The binder covers a largely helical surface of the Rap1a/Tai family immunity protein from Wenxinia marina, where aromatic residues, methionines and glycines form a nonpolar strip with polar edges.

Target sequence: MSHKLRVAVLLTALSSPTPLLATPVQEMIEPCTAAAMGNTSRPDATFCLGVIFGLMQMSDMNCYAGLTGRVPTAGTPPSNQAAAQAFVNWARANPSSWGQDYVVGMLLALSATFPCTR

Starting 70-residue minibinder: MIIKIFRRKFMKKLREVLDEDDEFTRRLIEFYEGQFEKYEEKVKDDPELLDRFIKNMENILEEIKELKKK

Folding the sequences together gives this model.
Amino acid sequence: MSHKLRVAVLLTALSSPTPLLATPVQEMIEPCTAAAMGNTSRPDATFCLGVIFGLMQMSDMNCYAGLTGRVPTAGTPPSNQAAAQAFVNWARANPSSWGQDYVVGMLLALSATFPCTR
Amino acid sequence: MIIKIFRRKFMKKLREVLDEDDEFTRRLIEFYEGQFEKYEEKVKDDPELLDRFIKNMENILEEIKELKKK
Repeated sequence: MSHKLRVAVLLTALSSPTPLLATPVQEMIEPCTAAAMGNTSRPDATFCLGVIFGLMQMSDMNCYAGLTGRVPTAGTPPSNQAAAQAFVNWARANPSSWGQDYVVGMLLALSATFPCTR
Repeated sequence: MIIKIFRRKFMKKLREVLDEDDEFTRRLIEFYEGQFEKYEEKVKDDPELLDRFIKNMENILEEIKELKKK
């Protein structure tokens, strides 16, 4: 039996279907800093706010499923700039997380800063 | 079924509002397609969740329109 050991394909099997093109938290710190300061002329700051809009609405869905209120019982809901600032503050306090997917990091920051009420 | 029709309308309007063909616009479109994929199965059989999701996504479109006005 001749050996057809051309198994160069042996190391492929576990290619993650998760997109490795995901933007890390580190890449979004400056764009979201600009967004938090009100500078929306930059395309990257606009991108930060566009994602923040979506994540705040999805946090509402998550809170609704388990709790009744996403709106603070005693206060005004956070502005989109405040949410962007919350992400920046979280990222600066958590440098070990800068390699995480930015959406995961933003969700962690929003959940910690603006938890479901009740 | 209803959620897939809404998704198509939402994504069409989002592309119209963004109007630009830059990398950040493409990433934002991909992000919202991902949100539909994440939540479609969670909301399709719960009429209250579905209604809330649709209203939240419509609010997002209005906020993005305001952002792009300048």

The binder's second and third helices lie along this strip, from target F47 past G50 and G54 to M58 and M61. All structures and binding effects here are computed, so they are plausible estimates and not measurements. Each candidate is built from the best design so far, called the baseline.

## Candidate 1: F31L and I60W

Binder F31 touches target V51, L55 and V103, while binder I60 lies against target F53, G54 and Q57. After F31L and I60W, the binder is predicted to hold the target more loosely than the baseline does.

The pose shifts: L31 meets target M58 and V103, and W60 hydrogen-bonds to the target G50 backbone. Lost aromatic packing or tryptophan's bulk could be responsible, and neither substitution is kept.

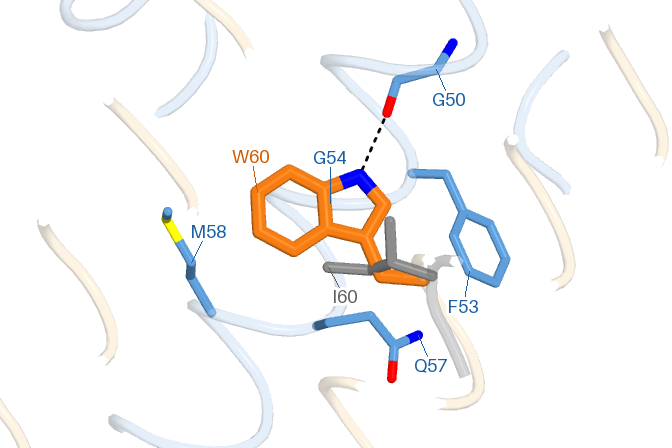
I60W beside target G50, G54 and M58, with the old side chain gray, the new one orange and target residues blue. Only one of the repeated predictions is pictured each time, with dashes for its possible hydrogen bonds; some don't hold up in repeat predictions, and the text doesn't count them.

## Candidate 2: E63Y

Binder E63 touches target F53 and hydrogen-bonds to target N80. Our model suggests that E63Y enhances recognition of the target.

Y63 keeps both interactions and also reaches target L49. Its ring probably covers the nonpolar patch while its hydroxyl serves the polar edge. E63Y joins the baseline.

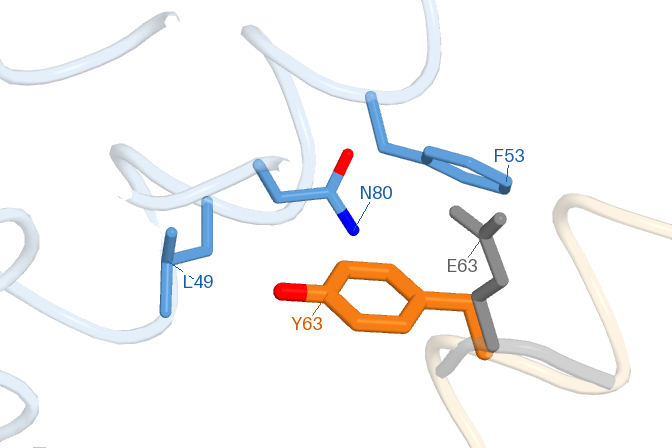
E63Y with target L49, F53 and N80.

## Candidate 3: G34E

Binder G34 has no consistent contact with the target. Next to the baseline, the G34E variant is expected to bind about equally well.

Glutamate finds no steady partner either, which likely explains the tolerance. The baseline stands.

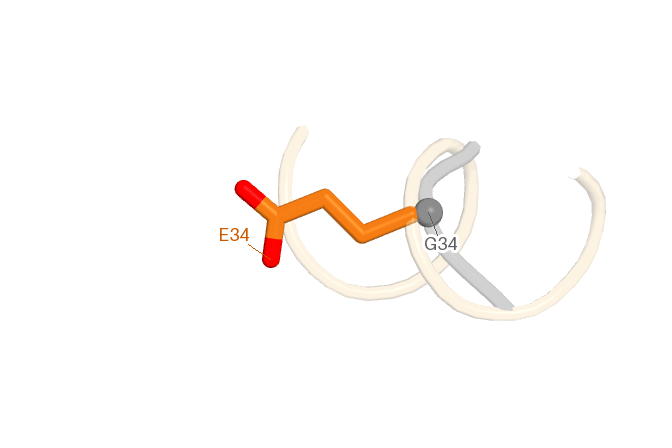
G34E, with no target residue near enough to draw.

## Candidate 4: Y39F and Y63I

Binder Y39 touches target M58 and hydrogen-bonds to N62; binder Y63 engages target L49, F53 and N80. If Y39F and Y63I were made, predicted binding would be severely compromised.

F39 rests on target M58 and M61, and I63 retains only target F53. Both positions lose their hydrogen bonds, but their shares of the cost cannot be separated. Both substitutions are dropped.

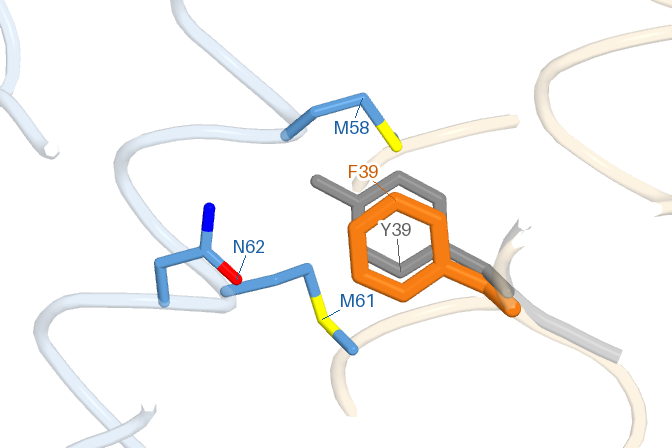
Y39F with target M58, M61 and N62.

## Candidate 5: L28Y and N56D

Binder L28 lies on target F47 and G50, and binder N56 hydrogen-bonds to target D60 and the Q57 backbone. In the mutant carrying L28Y and N56D, modelled binding is roughly preserved.

Y28 adds a hydrogen bond to the target T46 backbone, while D56 bonds to target Q57 but leaves D60. Gains may offset losses, and the baseline is unchanged.

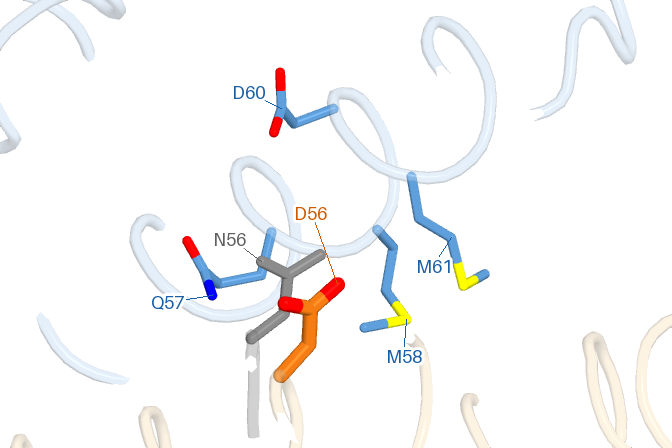
N56D with target Q57, M58, D60 and M61.

## Candidate 6: G34E and N56K

G34E, at a position without steady contacts, is now paired with N56K, which replaces the asparagine bonded to target Q57 and D60. The predicted consequence is that binding improves.

K56 forms a salt bridge with target D60 and lies along Q57 and M58. Since G34E alone is neutral and E34 still has no partner, lysine's complementary charge is the likely cause. Both substitutions are carried forward.

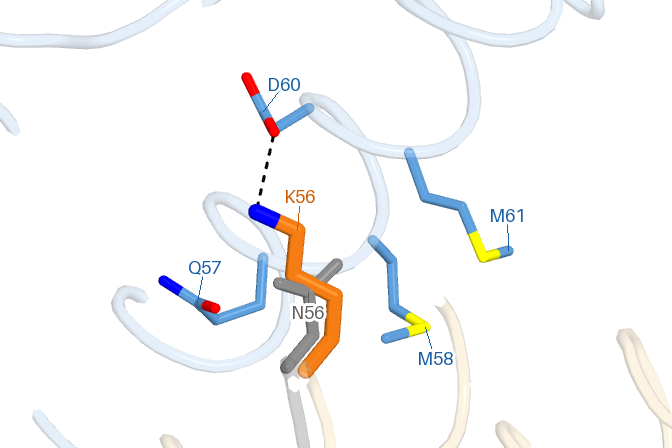
N56K with target Q57, M58, D60 and M61.

## Candidate 7: Y39S

Binder Y39 sits against target M58 and M61 and hydrogen-bonds to N62. After Y39S, the binder is predicted to grip the target more tightly than the baseline does.

S39 only grazes target N62 and L67. Farther away, however, binder F24 leaves target P43 and D44 for T23, E27 and M28, and binder R27 loses its salt bridge to target E27. Removing the bulky ring may let the second helix settle differently. Y39S is kept.

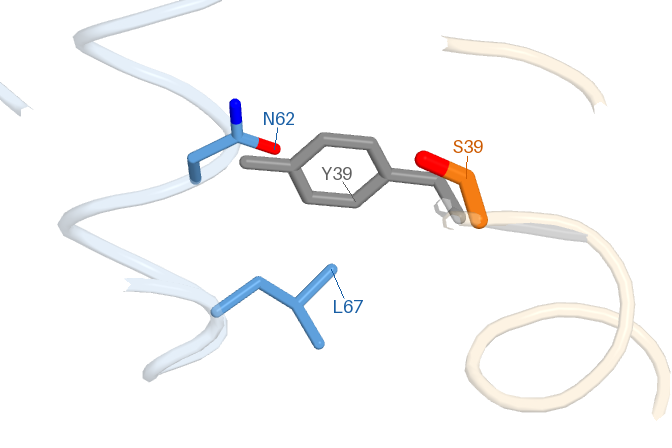
Y39S near target N62 and L67, with the old binder laid onto the new pose.

## Candidate 8: K38R

Binder K38 makes no lasting target contact. Compared with the baseline, the K38R variant is computed to bind far worse.

R38 makes none either, yet the pose shifts and binder F24 slips back to target P43 and D44. Local contacts do not explain this result. Lysine stays.

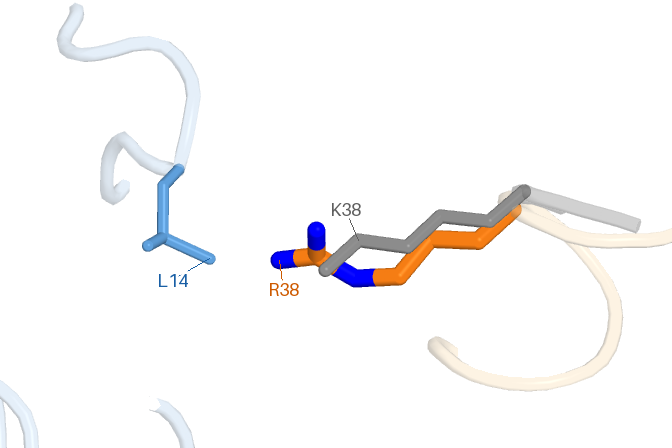
K38R with target L14, the old binder superimposed on the new pose.

## Candidate 9: Q35L

Binder Q35 touches target M58 and hydrogen-bonds to N62. Our model suggests that Q35L hinders recognition of the target.

L35 still meets target M58, but its side chain cannot hydrogen-bond, and the pose shifts, returning binder F24 to its earlier site. The polar link may help position the helix, and glutamine is retained.

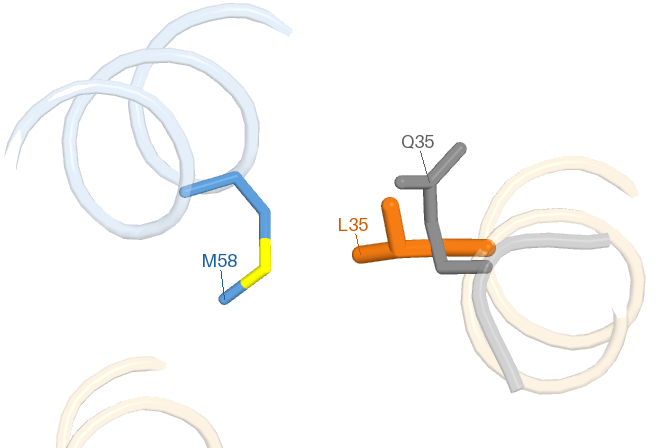
Q35L with target M58, the old binder laid onto the new pose.

## Candidate 10: F53M and L67K

Binder F53 covers target M58 and M61, and binder L67 touches target T46 and L49. With F53M and L67K, binding would be expected to suffer greatly.

M53 retains only target M61, and K67 only target T46. Reduced nonpolar packing at either site could account for the loss. Neither substitution is adopted.

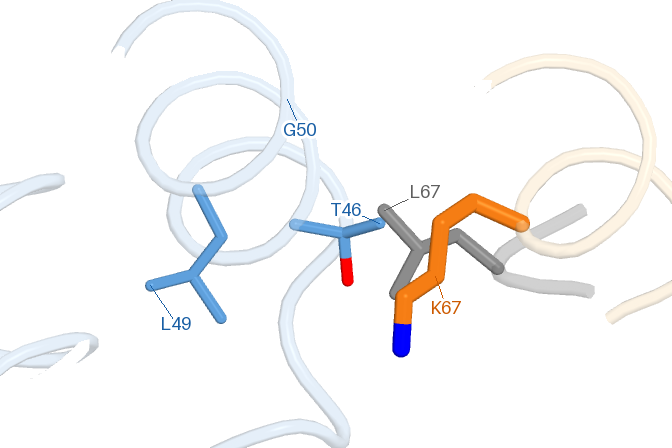
L67K with target T46, L49 and G50.

## Candidate 11: L28F and F31D

Binder L28 now touches target V51, while binder F31 meets target L55, M58 and V103. In the mutant with L28F and F31D, computed binding is greatly diminished.

F28 gains target L55, but D31 keeps only target V103. A carboxylate in this hydrophobic patch is plausibly costly, though L28F may contribute. The pair is discarded.

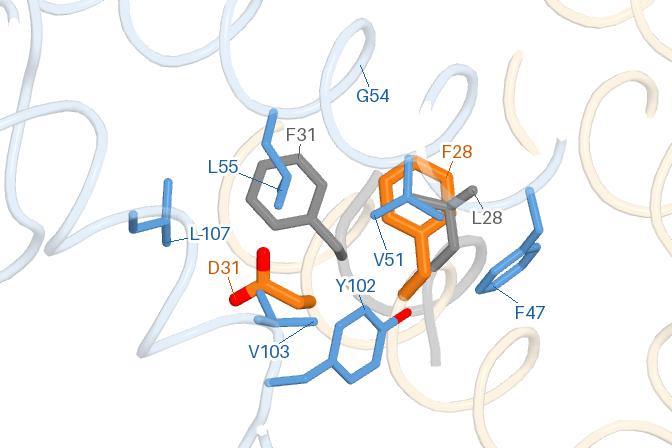
F31D and L28F near target V51, L55 and V103.

## Candidate 12: E48Y

Binder E48 leans on target Y64 and hydrogen-bonds to it. For E48Y, the prediction is that binding worsens sharply.

Y48 makes the same kinds of contact, so these offer no clear explanation. The pose shifts, however, with binder F24 back at target P43 and D44. Glutamate remains.

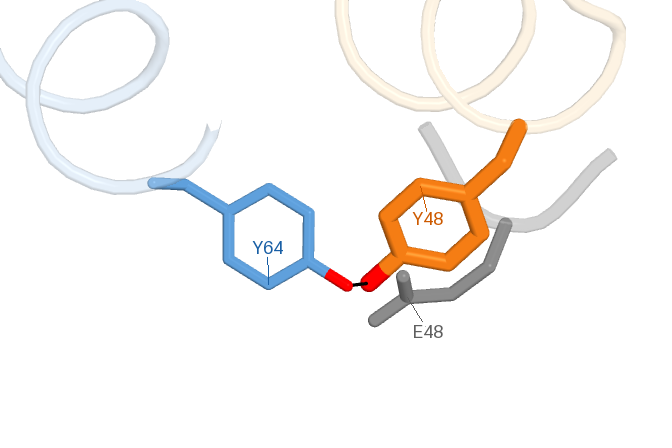
E48Y with target Y64.

## Candidate 13: Y63V

Binder Y63 spans target L49, G50 and F53 and hydrogen-bonds to N80. After Y63V, the modelled hold on the target is much looser than the baseline's.

V63 reaches only target F53, and the pose shifts. This single substitution suggests that tyrosine's reach and hydroxyl suit the site, consistent with the earlier Y63I pair. Tyrosine stays.

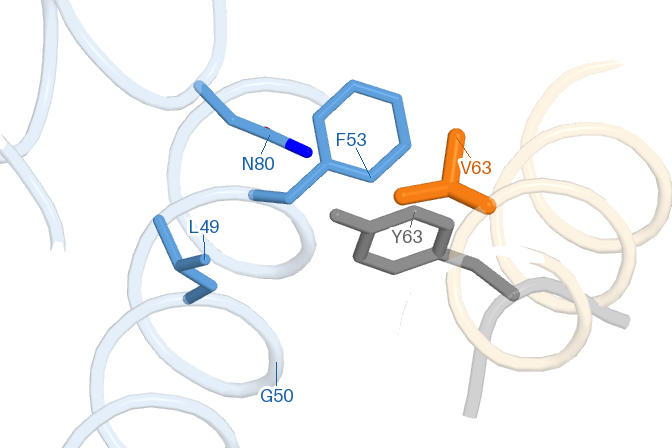
Y63V with target L49, G50, F53 and N80.

## Candidate 14: F24L

Binder F24 nestles among target T23, E27, M28, F47 and Y102, with its backbone hydrogen-bonded to Y102. Our model suggests that F24L has little effect on recognition.

L24 loses target M28 but preserves the rest, so an aromatic ring seems unnecessary here. The baseline keeps phenylalanine.

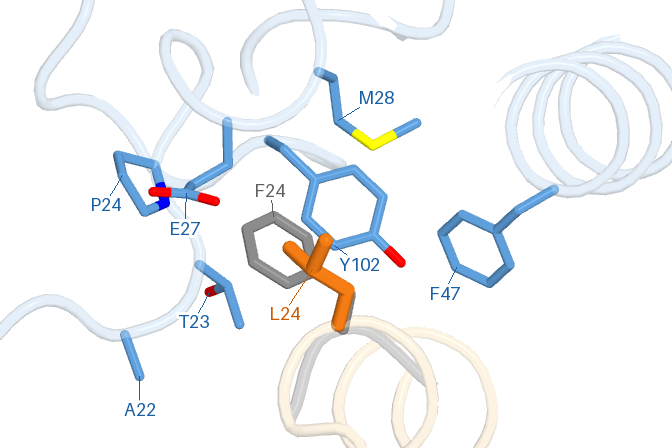
F24L with target T23, E27, M28, F47 and Y102.

## Candidate 15: S39E and R52Q

Binder S39 brushes target N62 and L67, and binder R52 rests on target M61 and Y64. Next to the baseline, the variant with S39E and R52Q is predicted to bind far worse.

E39 meets target M58, Q52 keeps arginine's partners, and the pose shifts. Renewed bulk at binder position 39 may undo serine's benefit, but R52Q could also matter. Neither is kept.

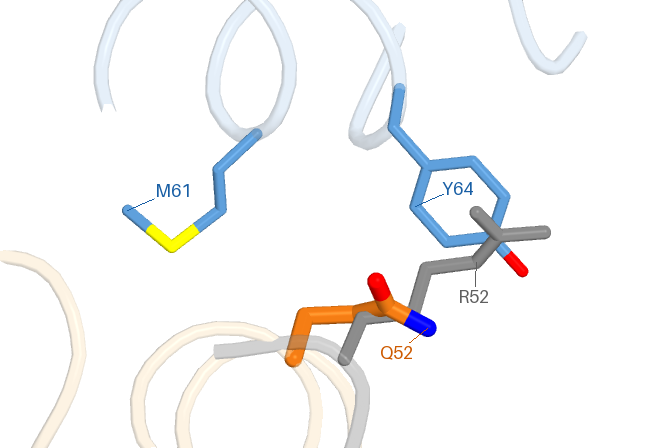
R52Q with target M61 and Y64.

## Candidate 16: F53Q and K56Y

Binder F53 contacts target M58 and M61; binder K56 touches target Q57 and pairs with D60. If F53Q and K56Y were made, modelled binding would be badly compromised.

Q53 loses target M58, and the pose shifts. Y56 hydrogen-bonds to target D60 and the M61 backbone, which apparently cannot repay the combined loss of hydrophobic packing and the salt bridge. The baseline stands.

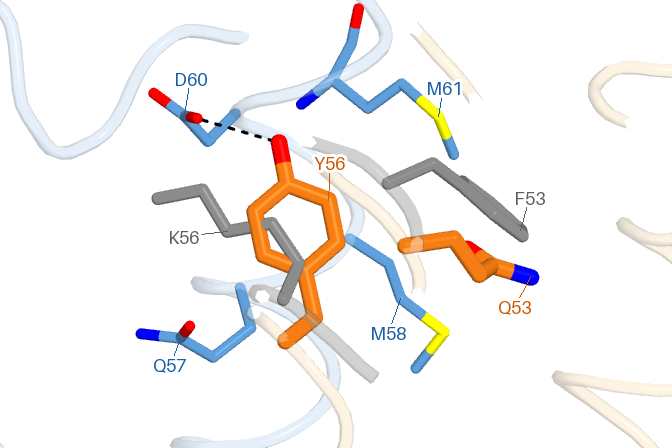
K56Y and F53Q with target Q57, M58, D60 and M61.

## Candidate 17: N59K and L67A

Binder N59 touches target F53 and hydrogen-bonds to Q57, while binder L67 meets target T46 and L49. The mutant with N59K and L67A shows much diminished binding in the prediction.

K59 only skims its former partners, A67 has no steady contact, and the pose shifts. Together they probably loosen the end of the third helix, and both are set aside.

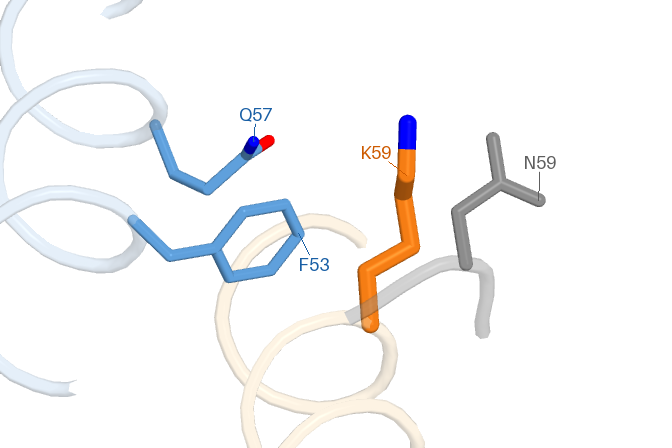
N59K with target F53 and Q57.

## Candidate 18: L49V and R52F

Binder L49 touches target M61, Y64 and A65, sharing M61 and Y64 with binder R52. The computed consequence of L49V and R52F is that binding worsens greatly.

V49 no longer reaches target M61, and F52 brings a nonpolar ring against target D60. Poorer packing or the removal of a positive charge near that acid may be responsible. Neither is carried forward.

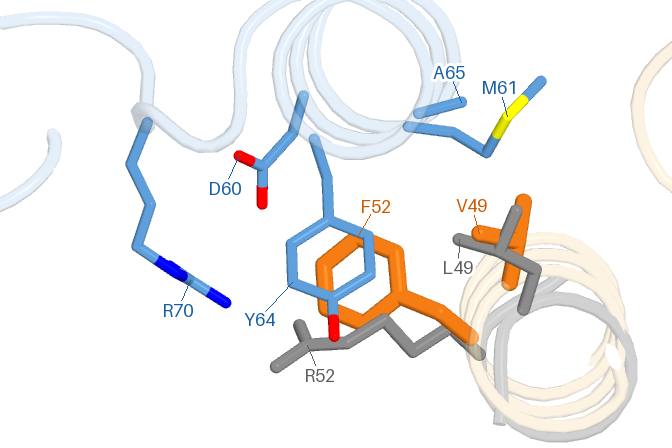
R52F and L49V with target D60, M61, Y64 and A65.

## The resulting design

The best design combines G34E, Y39S, N56K and E63Y, and is predicted to bind far better than the start, with a confidently modelled interface.

Final sequence: MIIKIFRRKFMKKLREVLDEDDEFTRRLIEFYEEQFEKSEEKVKDDPELLDRFIKKMENILEYIKELKKK

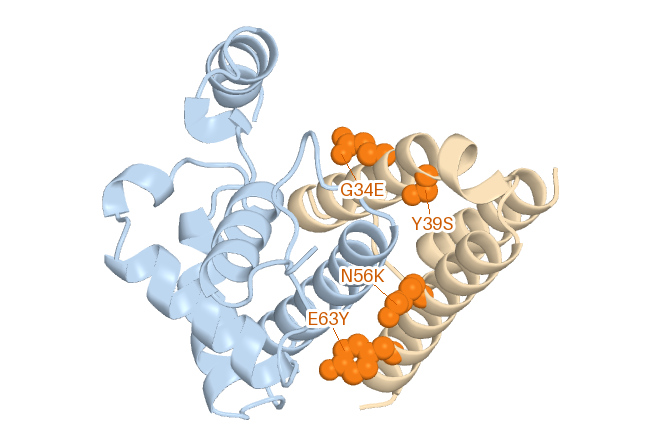
The whole final complex, with the target pale blue, the binder pale orange and side chains that differ from the start as orange spheres.

The predictions favor a hydrophobic center, with binder F31, L49, F53 and I60 covering the region around target G54, L55, M58 and M61, and binder L67 extending the cover to target T46 and L49. Shortening these side chains or making them polar looks risky wherever it is tried, although that evidence comes from paired substitutions. Binder position 24 accepts either phenylalanine or leucine.

Around that center, they favor a binder with tyrosine at 63 for target L49, F53 and N80, lysine at 56 for target D60, and glutamine at 35 for target N62. A small serine suits binder position 39, while 34 tolerates glycine or glutamate. The predictions argue against small branched side chains at binder position 63, and against changes such as K38R and E48Y that look harmless locally but come with the displacement of binder F24 from target T23, E27 and M28.